Target, the DUF1844 domain-containing protein from a Planctomycetota bacterium: MSEEKKQEEPSEELQAQPTSEAAESKAAESKEGGNPHTPNMAPPPVDFKLFIEGFVGQALVALGKIPHPISGKTSVELPWARYFIDILGMLEDKTAGNLDKETASLLESRLTMLRMTYVDMQK

Starting design, a 92-residue minibinder: DREEVYARLFDRLLSKGLSEYQIYYFFEFFLFRYDDEFEEDLEFLEEAAEELEEEELSEEEKEEVEEEADEVFDERAARMVRFWRSFEKLLQ

Predicted structure:
Amino acid sequence: MSEEKKQEEPSEELQAQPTSEAAESKAAESKEGGNPHTPNMAPPPVDFKLFIEGFVGQALVALGKIPHPISGKTSVELPWARYFIDILGMLEDKTAGNLDKETASLLESRLTMLRMTYVDMQK
Amino acid sequence: DREEVYARLFDRLLSKGLSEYQIYYFFEFFLFRYDDEFEEDLEFLEEAAEELEEEELSEEEKEEVEEEADEVFDERAARMVRFWRSFEKLLQ
Repeated sequence: MSEEKKQEEPSEELQAQPTSEAAESKAAESKEGGNPHTPNMAPPPVDFKLFIEGFVGQALVALGKIPHPISGKTSVELPWARYFIDILGMLEDKTAGNLDKETASLLESRLTMLRMTYVDMQK
Repeated sequence: DREEVYARLFDRLLSKGLSEYQIYYFFEFFLFRYDDEFEEDLEFLEEAAEELEEEELSEEEKEEVEEEADEVFDERAARMVRFWRSFEKLLQ
């Protein structure tokens, strides 16, 4: 009989009333609900196009076409550029037949541009 | 407070014309995988906030600390805005 029959149970109360705590601690500042003081750090809804553009942006930085948005520096890292391009290629393969036309066209267009840029950087 | 620094950066980016969507992209793919240089900015901004609250600074000295903090926020926001403009231009 195995003793590691299952992992620790995840907590059910993942959000043990975060809003009620905030409302009480900031009663003088928030007009009790309806407060736009939320710092705008809430994540947006998930978006597959955003996910695609994330890897496109990282590939372009690695190709040296855009400065890195944190450091402000420009560098060429062709192995990393290839890695991000290959991720996008995998996404295209894995999602084939499951994307609307606009999204499929976006992914294909981005891959074409990145692959051409990568080849040009090797000349 | 680190959360407050992130909130101020978020608000600064909104004021520069970025959408919440673009800002989250930035946090997800670049900021939370943080660069050593951004970590140093975070430490500076946290120390500046603490200095403004705890030390007996003249009004002139407090203004100087706030200006330095604002310059850091502005520089980082400008790099992020520049990234998006370059990104959009390349994707035309």

All structures and binding effects described here are computed, not measured: they are plausible, but no experiment has tested them.

## Variant 1: Y21F and Y24F

The starting design serves as the first template. What happens when two tyrosines in the binder's helix 2 both lose their hydroxyl groups through Y21F and Y24F?

Prediction: Binding is unchanged, and the template stays as it is. In the template, Y21 rests on the target's L50 and Y24 on its P44. F24 keeps P44, while F21 loses its steady contact as the pose shifts. Elsewhere, the binder's R82 reaches the target's P67. Phenylalanine keeps the aromatic ring, which may be why the pair costs little.

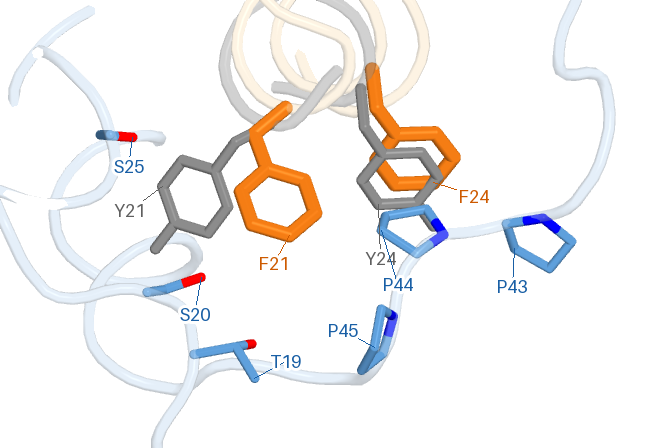
Close-up of Y21F and Y24F near the target's P43, P44 and P45, with the old side chains gray, the new ones orange and the target's residues blue; the old binder is laid onto the new pose. Dashes in these pictures mark polar contacts in a single prediction; the text follows the consensus of the predictions, so the two can differ.

## Variant 2: F38Y and F87W

How does the template respond to F38Y in helix 3 combined with F87W in helix 4, both swaps of one aromatic residue for another?

Prediction: The pair is tolerated, with no real change in predicted binding, so the template is kept. Y38 still touches the target's I70, as F38 does. W87 retains all of F87's partners: E53, V56, G57, L60 and I66. The pose moves a little, and the binder's F30, E37 and R79 gain contacts with H68, S71 and G72. Conserved aromatic character probably explains the tolerance.

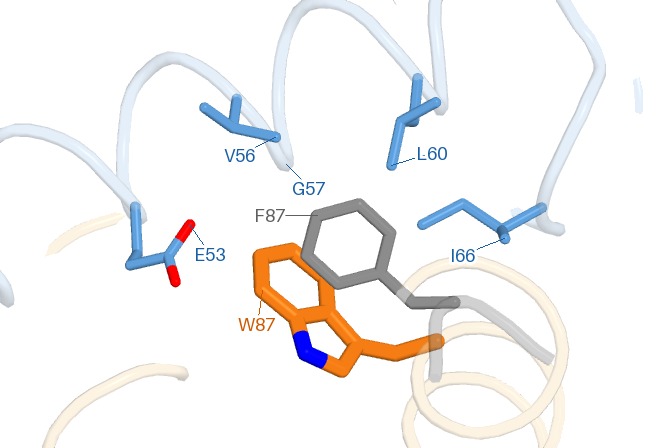
Close-up of F87W beside the target's E53, V56, G57, L60 and I66.

## Variant 3: F38Y and F83L

Now F38Y returns, this time alongside F83L in helix 4. Does the template accept a leucine at position 83?

Prediction: Binding is strongly reduced, and the template is unaltered. There, F83 lies against the target's I66 and P69, and F38 against I70. With both mutations, the model no longer places the binder reliably, so no new contacts can be read. F38Y is tolerated in variant 2, so suspicion falls on F83L. Leucine is greasy but lacks an aromatic ring, which may matter here.

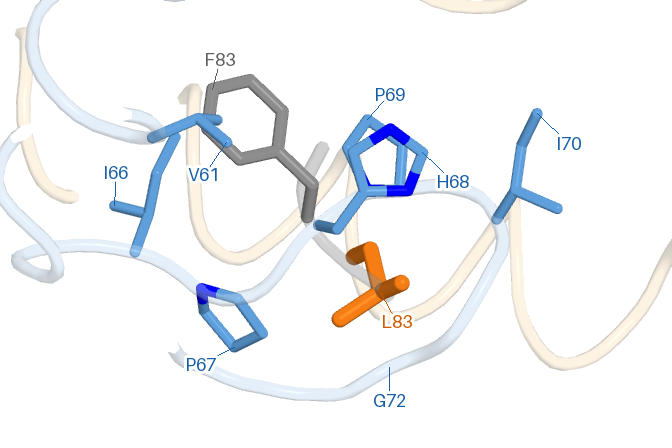
Close-up of F83L near the target's V61, I66, P67, H68, P69 and I70.

## Variant 4: F26L and F83V

What if two phenylalanines become smaller aliphatic residues, F26L in helix 2 and F83V in helix 4?

Prediction: The combination is severely damaging, so the template carries on without it. F26 normally sits on the target's P69, which F83 also touches along with I66. After the change, the binder has no trustworthy placement. Losing two aromatic rings near the same proline is a likely cause, but this pair cannot show how much each contributes.

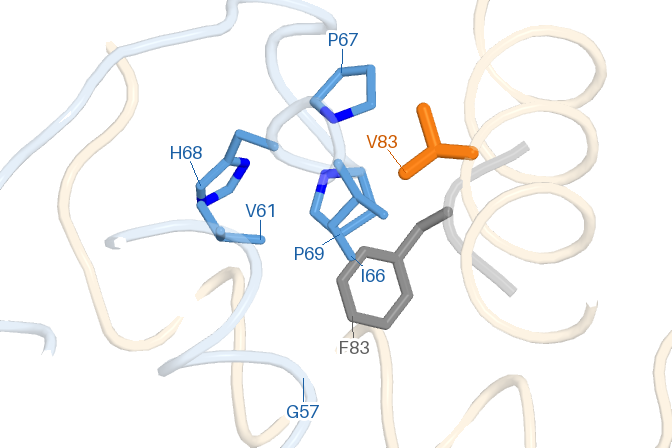
Close-up of F83V near the target's G57, V61, I66, P67, H68 and P69.

## Variant 5: D11Y and R82M

Two polar residues become less polar: D11Y in helix 1 and R82M in helix 4. Is the template better for it?

Prediction: Neither better nor worse; predicted binding is unchanged and the template remains. D11 makes only a slight contact with the target's P39, and Y11 does not hold even that. Position 82 has no steady target contact before or after. F30 and L31 of the binder pick up H68 and I70. Both sites contribute little to begin with, which probably explains the neutral result.

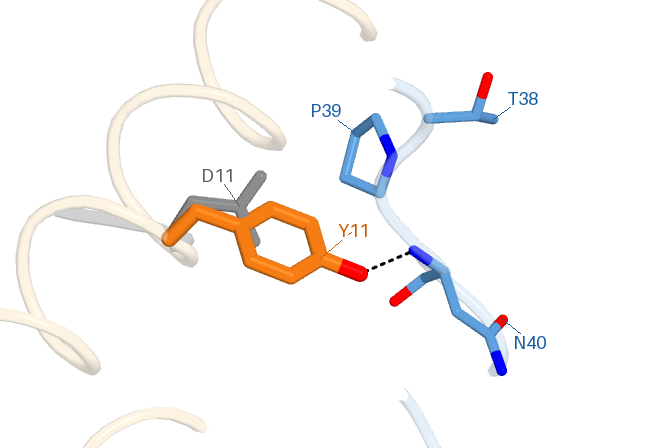
Close-up of D11Y near the target's T38, P39 and N40, with the old binder laid onto the new pose.

## Variant 6: M80E and F83I

Both mutations fall in helix 4: M80E introduces a negative charge, and F83I replaces an aromatic residue with a branched aliphatic one. What becomes of binding?

Prediction: It is greatly reduced, and the template is retained. M80 grazes the target's P69 and I70, while F83 lies against I66 and P69. The modelled position of the double mutant is too uncertain to reveal any replacement contacts. A charge beside nonpolar residues and the loss of a ring could each hurt, and the two are not separated here.

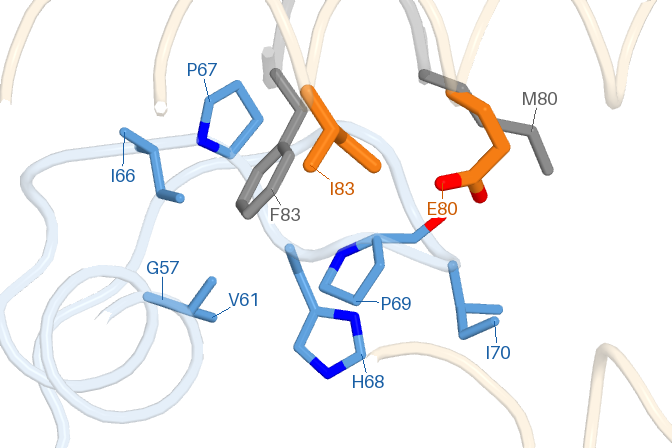
Close-up of M80E and F83I near the target's G57, V61, I66, P67, H68, P69 and I70.

## Variant 7: Y21F and F29T

In helix 2, Y21F is joined by F29T, which puts a small polar residue in place of a large aromatic one. Can the template absorb this?

Prediction: It can; the pair is tolerated, though it brings no gain and is not carried forward. F21 keeps Y21's contact with the target's L50. F29 touches F51 and G54, whereas T29 touches G54 and Q58. The binder's L31 and E37 also gain I70 and S71. Threonine's polarity may suit Q58 well enough to offset the lost ring.

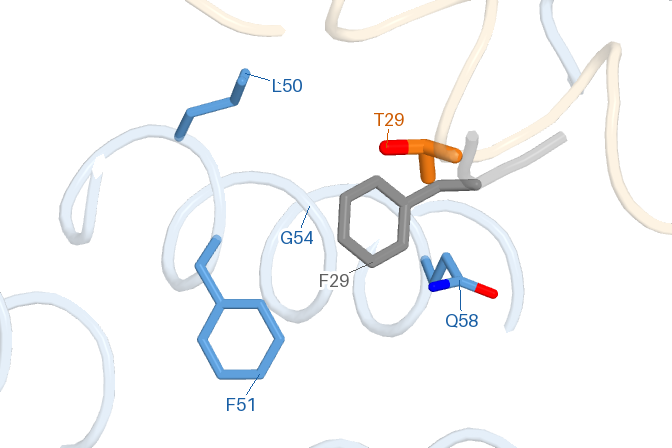
Close-up of F29T near the target's L50, F51, G54 and Q58.

## Variant 8: A7G

A single mutation this time: what does A7G in helix 1 do by removing a methyl group?

Prediction: Predicted binding is unchanged, so A7 stays in the template. The alanine sits on the target's P39, and glycine, having no side chain to offer, loses that contact. The binder's F38 also lets go of I70, while E37 gains S71. One small contact at the edge of the interface seems to be worth little.

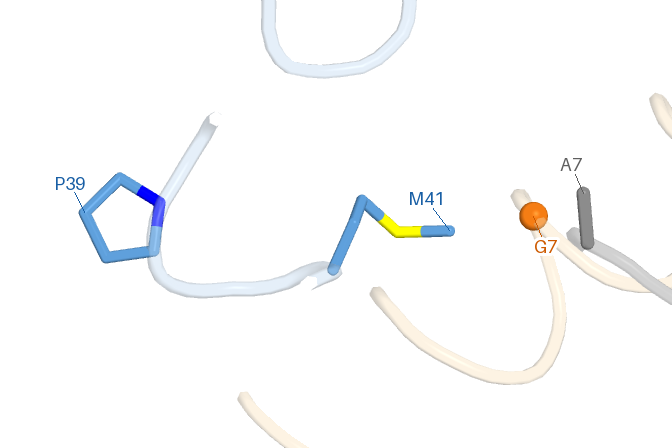
Close-up of A7G near the target's P39 and M41.

## Variant 9: R33F and R82K

Next come R33F, in the loop after helix 2, and R82K in helix 4. Does swapping these two arginines matter?

Prediction: No change is expected, and both arginines remain in the template. R33 only brushes the target's Q58, and F33 makes no steady contact. Position 82 again touches nothing on the target. New contacts appear from the binder's F30 to H68, L31 to I70 and E37 to S71, yet they bring no predicted benefit.

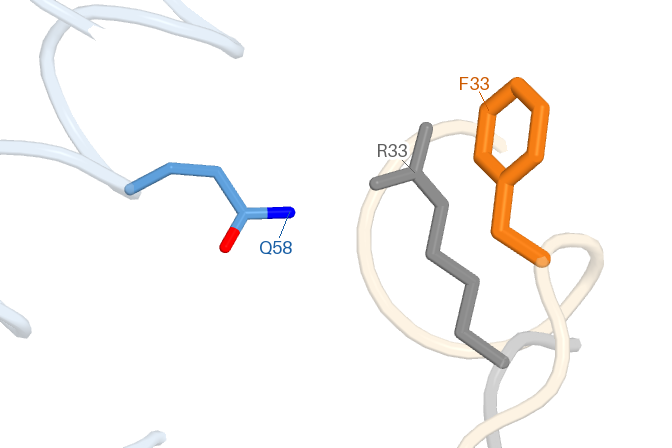
Close-up of R33F near the target's Q58.

## Variant 10: F29M and R79P

F29M in helix 2 exchanges a ring for a flexible chain, and R79P in helix 4 removes a long, charged one. What is the combined effect?

Prediction: The pair is tolerated, and the template does not change. M29 gives up the target's F51, keeps G54 and adds F55 and Q58. R79's side chain hydrogen-bonds to the backbone of I70 and S71; P79 cannot do this and touches P69 and G72 instead. As the pose shifts, Y21 gains P44, F83 gains V61, and M80's backbone bonds to that of P69. These gains may compensate for the lost hydrogen bonds.

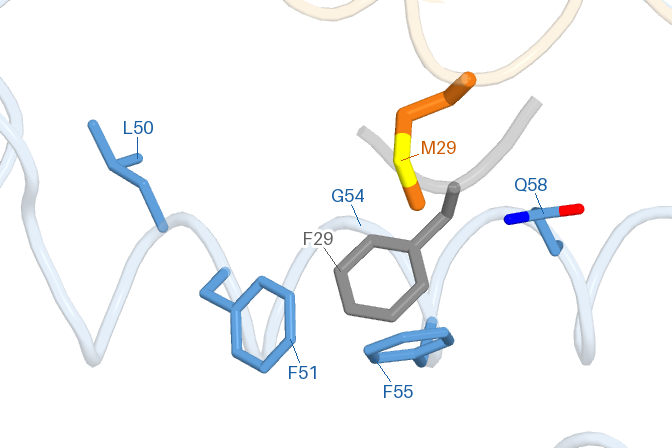
Close-up of F29M near the target's L50, F51, G54, F55 and Q58.

## Variant 11: F30W and D35Y

F30W enlarges an aromatic residue in helix 2, while D35Y puts an aromatic in place of an acid in the following loop. Does more ring surface help?

Prediction: Not measurably; predicted binding is unchanged and the template stands. W30 keeps F30's contacts with the target's Q58, V61, P69 and I70, and adds G57 and H68. Y35, however, loses D35's contact with I70. The pose shifts, and F83 reaches V61. The gain at one site may simply balance the loss at the other.

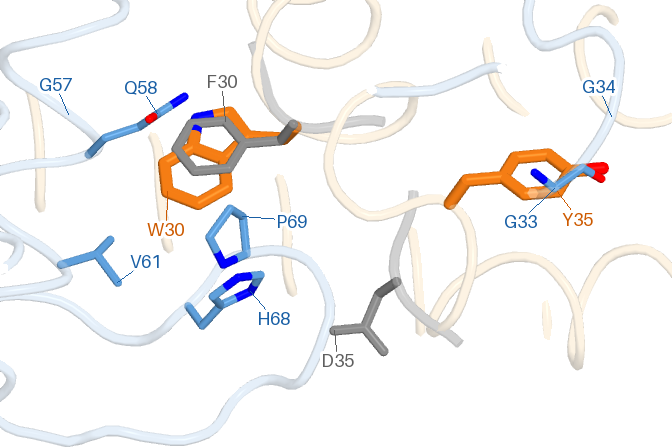
Close-up of F30W and D35Y near the target's G57, Q58, V61, H68 and P69, with the old binder laid onto the new pose.

## Variant 12: S86Q

What follows from S86Q alone, which puts a longer polar side chain in helix 4?

Prediction: The mutation is advantageous, and S86Q enters the template. Both serine and glutamine touch the target's I66. The pose shifts, bringing the binder's F30 to H68, L31 to I70 and F83 to V61. Glutamine's extra length may let it cover more of I66 while its amide stays compatible with water.

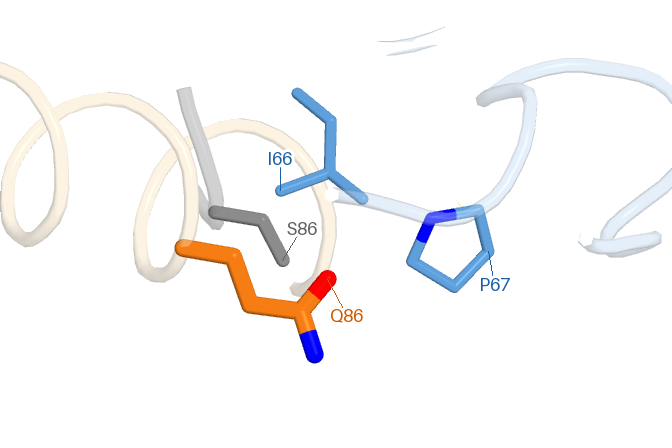
Close-up of S86Q near the target's I66 and P67.

## Variant 13: R33N and E53D

With Q86 in place, R33N changes the loop after helix 2 and E53D shortens an acid in helix 3. How does the pair fare?

Prediction: Binding is improved, and both mutations join the template. The contacts offer little explanation. N33 brushes the target's Q58 just as R33 does, and position 53 has no steady target contact either way. The binder's E28 gains P44, but F29's backbone loses its hydrogen bond to Q58. Credit cannot be divided between the two mutations.

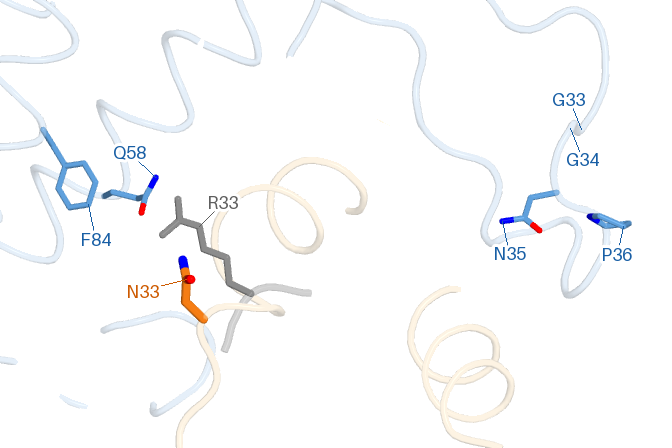
Close-up of R33N near the target's G33, G34, N35, P36, Q58 and F84.

## Variant 14: L14K and E66R

L14K in helix 1 and E66R in helix 4 both introduce positive charge. Does the updated template benefit?

Prediction: Binding is reduced, and neither mutation is kept. Neither site has a steady contact with the target, before or after. The pose shifts and the binder's E28 loses P44, which hardly accounts for the drop. Replacing a greasy leucine with a charged lysine may disturb the binder itself, but the contacts do not show this.

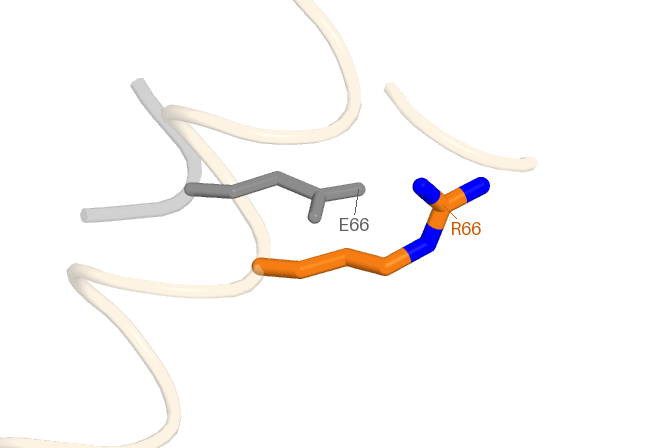
Close-up of E66R, where no target residue lies close enough to be drawn.

## Variant 15: Y25F and L90I

Y25F removes a hydroxyl in helix 2, and L90I reshapes an aliphatic side chain in helix 4. What is the outcome for the template?

Prediction: The pair is advantageous, and both mutations are carried forward. Y25 touches the target's L50, E53 and G54, and its side chain hydrogen-bonds to E53's backbone. F25 keeps all three neighbors but not the bond. I90 retains L60 and I66, trading K65 for M113. In the shifted pose, Y21's side chain bonds to L50's backbone. Keeping the ring probably matters more than keeping the hydroxyl.

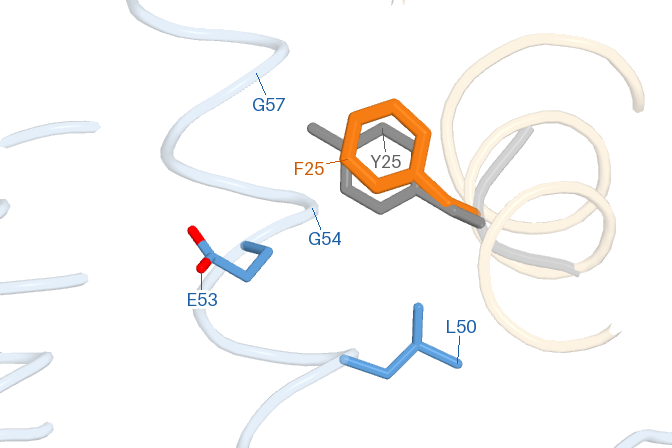
Close-up of Y25F near the target's L50, E53, G54 and G57, with the old binder laid onto the new pose.

## Variant 16: E20D and F83E

Can the improved template accommodate E20D in helix 2 together with F83E, an acid in place of an aromatic, in helix 4?

Prediction: The combination is highly damaging, and the template is left alone. F83 now touches the target's V61, I66 and P69, while E20 has no steady contact. With the mutations, the binder's position cannot be modelled with confidence. A negative charge is poorly matched to those nonpolar neighbors, so F83E is the likelier culprit.

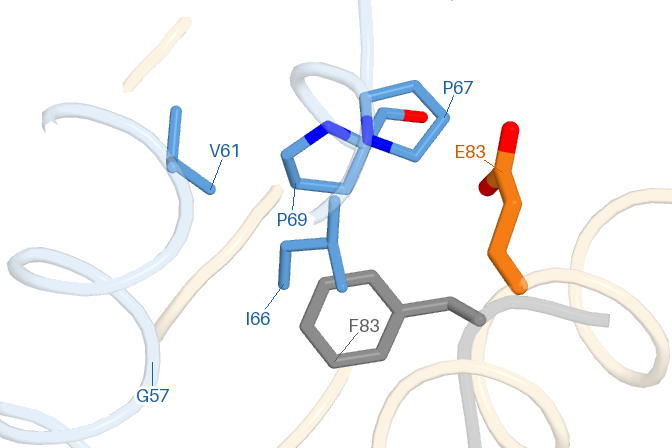
Close-up of F83E near the target's G57, V61, I66, P67 and P69.

## Variant 17: E3R and F32G

E3R reverses a charge in helix 1, and F32G strips the side chain from a loop residue. What does the model expect?

Prediction: Binding is improved, and the template takes up both mutations, even though contacts are lost. E3 touches the target's P39 and N40 and hydrogen-bonds to N40; R3 only skims E29 and T38. F32 covers H37 and T38, but G32 has no steady contact. The pose shifts, and F27 and I90 release M41 and M113. R3's charge may suit the acidic E29, but the contacts do not really explain the gain.

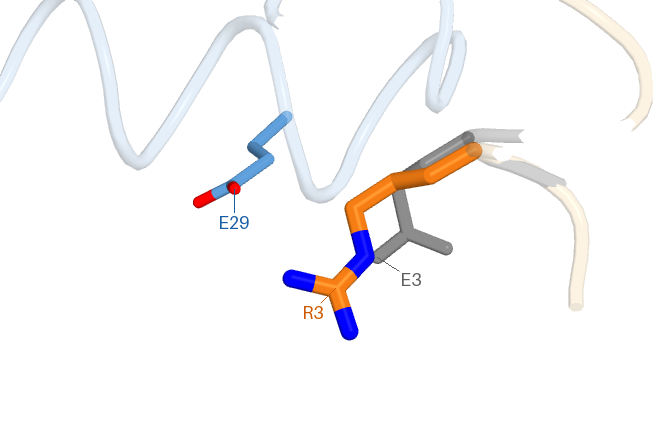
Close-up of E3R near the target's E29, with the old binder laid onto the new pose.

## Variant 18: A7G and E66R

A7G and E66R, each seen before, now appear together. Does the current template tolerate them?

Prediction: Yes, binding is unchanged, and the template keeps A7 and E66. A7 rests on the target's T38, while G7 only skims P39 and M41 in a shifted pose. Position 66 remains out of contact. Since E66R does no visible harm here, the loss in variant 14 more likely involves L14K, though the templates differ.

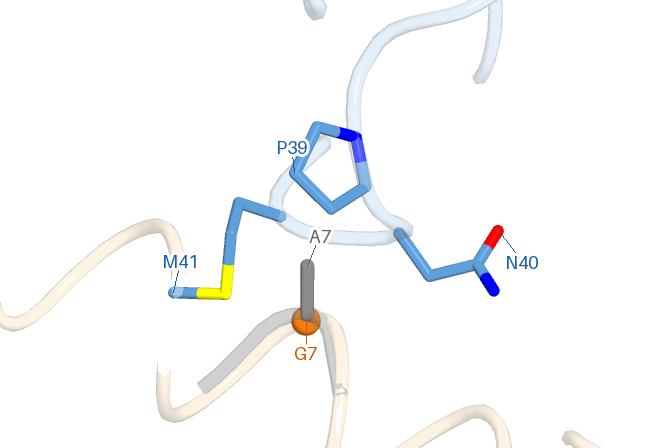
Close-up of A7G near the target's P39, N40 and M41, with the old binder laid onto the new pose.

## Variant 19: F29I and Q86M

F29I in helix 2 and Q86M in helix 4 both install aliphatic side chains. Is this a good trade?

Prediction: It is damaging, with reduced binding, so the template is retained. F29 touches the target's F51, G54 and Q58; I29 loses F51. M86 keeps I66 and adds P67. R3 gains P39 and F27 regains M41, but this is not enough. Losing the ring at 29 or the amide at 86 could be responsible, and the pair leaves that open.

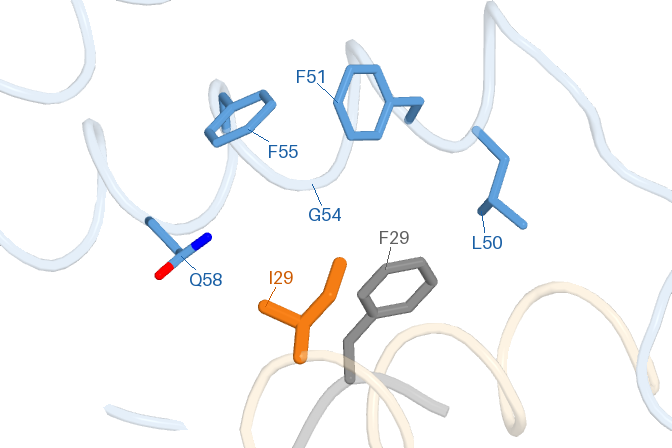
Close-up of F29I near the target's L50, F51, G54, F55 and Q58.

## The best design

The best design is the template that emerges from variant 17. It carries E3R, Y25F, F32G, R33N, E53D, S86Q and L90I, and its predicted binding is far better than that of the starting design.

Final design: DRREVYARLFDRLLSKGLSEYQIYFFFEFFLGNYDDEFEEDLEFLEEAAEELDEEELSEEEKEEVEEEADEVFDERAARMVRFWRQFEKILQ

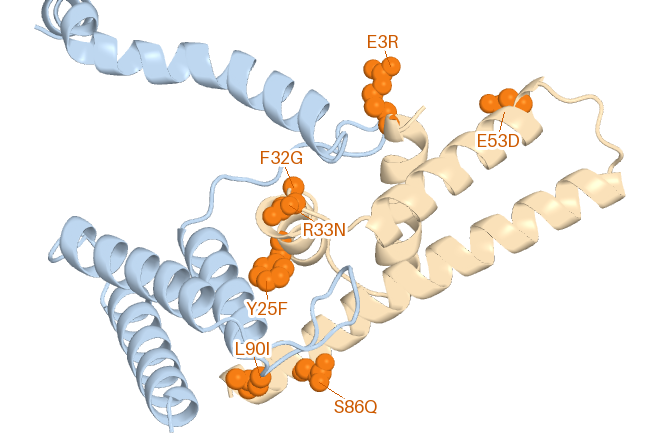
The whole final complex, with the target pale blue, the binder pale orange and the side chains that differ from the start shown as orange spheres.

## What this target wants from a binder

The predictions favor a largely aromatic, nonpolar surface on the binder's helices 2 and 4. Position 83 is the clearest case: leucine, valine, isoleucine and glutamate all appear in strongly damaging pairs. Phenylalanine is the safe choice against the target's V61, I66 and P69. F26, on the same proline, is best kept too, although its only test is coupled to F83V.

Large aromatics also suit positions 30 and 87, where tryptophan is tolerated. At 21, 24 and 25 the ring seems to matter more than the hydroxyl. Position 29 is more forgiving: threonine and methionine are tolerated in pairs, while isoleucine appears in a damaging one.

At position 86, beside I66, glutamine is favored over serine, and this is the one improvement tied to a single mutation. Isoleucine at 90 is compatible with L60 and I66. R76 and R79 hydrogen-bond to the target's backbone around I70 and S71, but R79P is tolerated in its pair and R76 is untested, so neither is proven essential.

Above all, avoid replacing F83, and be wary of placing charge against the nonpolar patch around I66 and P69. Positions away from the target deserve care as well, since L14K appears in a damaging pair. Finally, more contacts do not guarantee better predicted binding: variant 17 improves while losing several.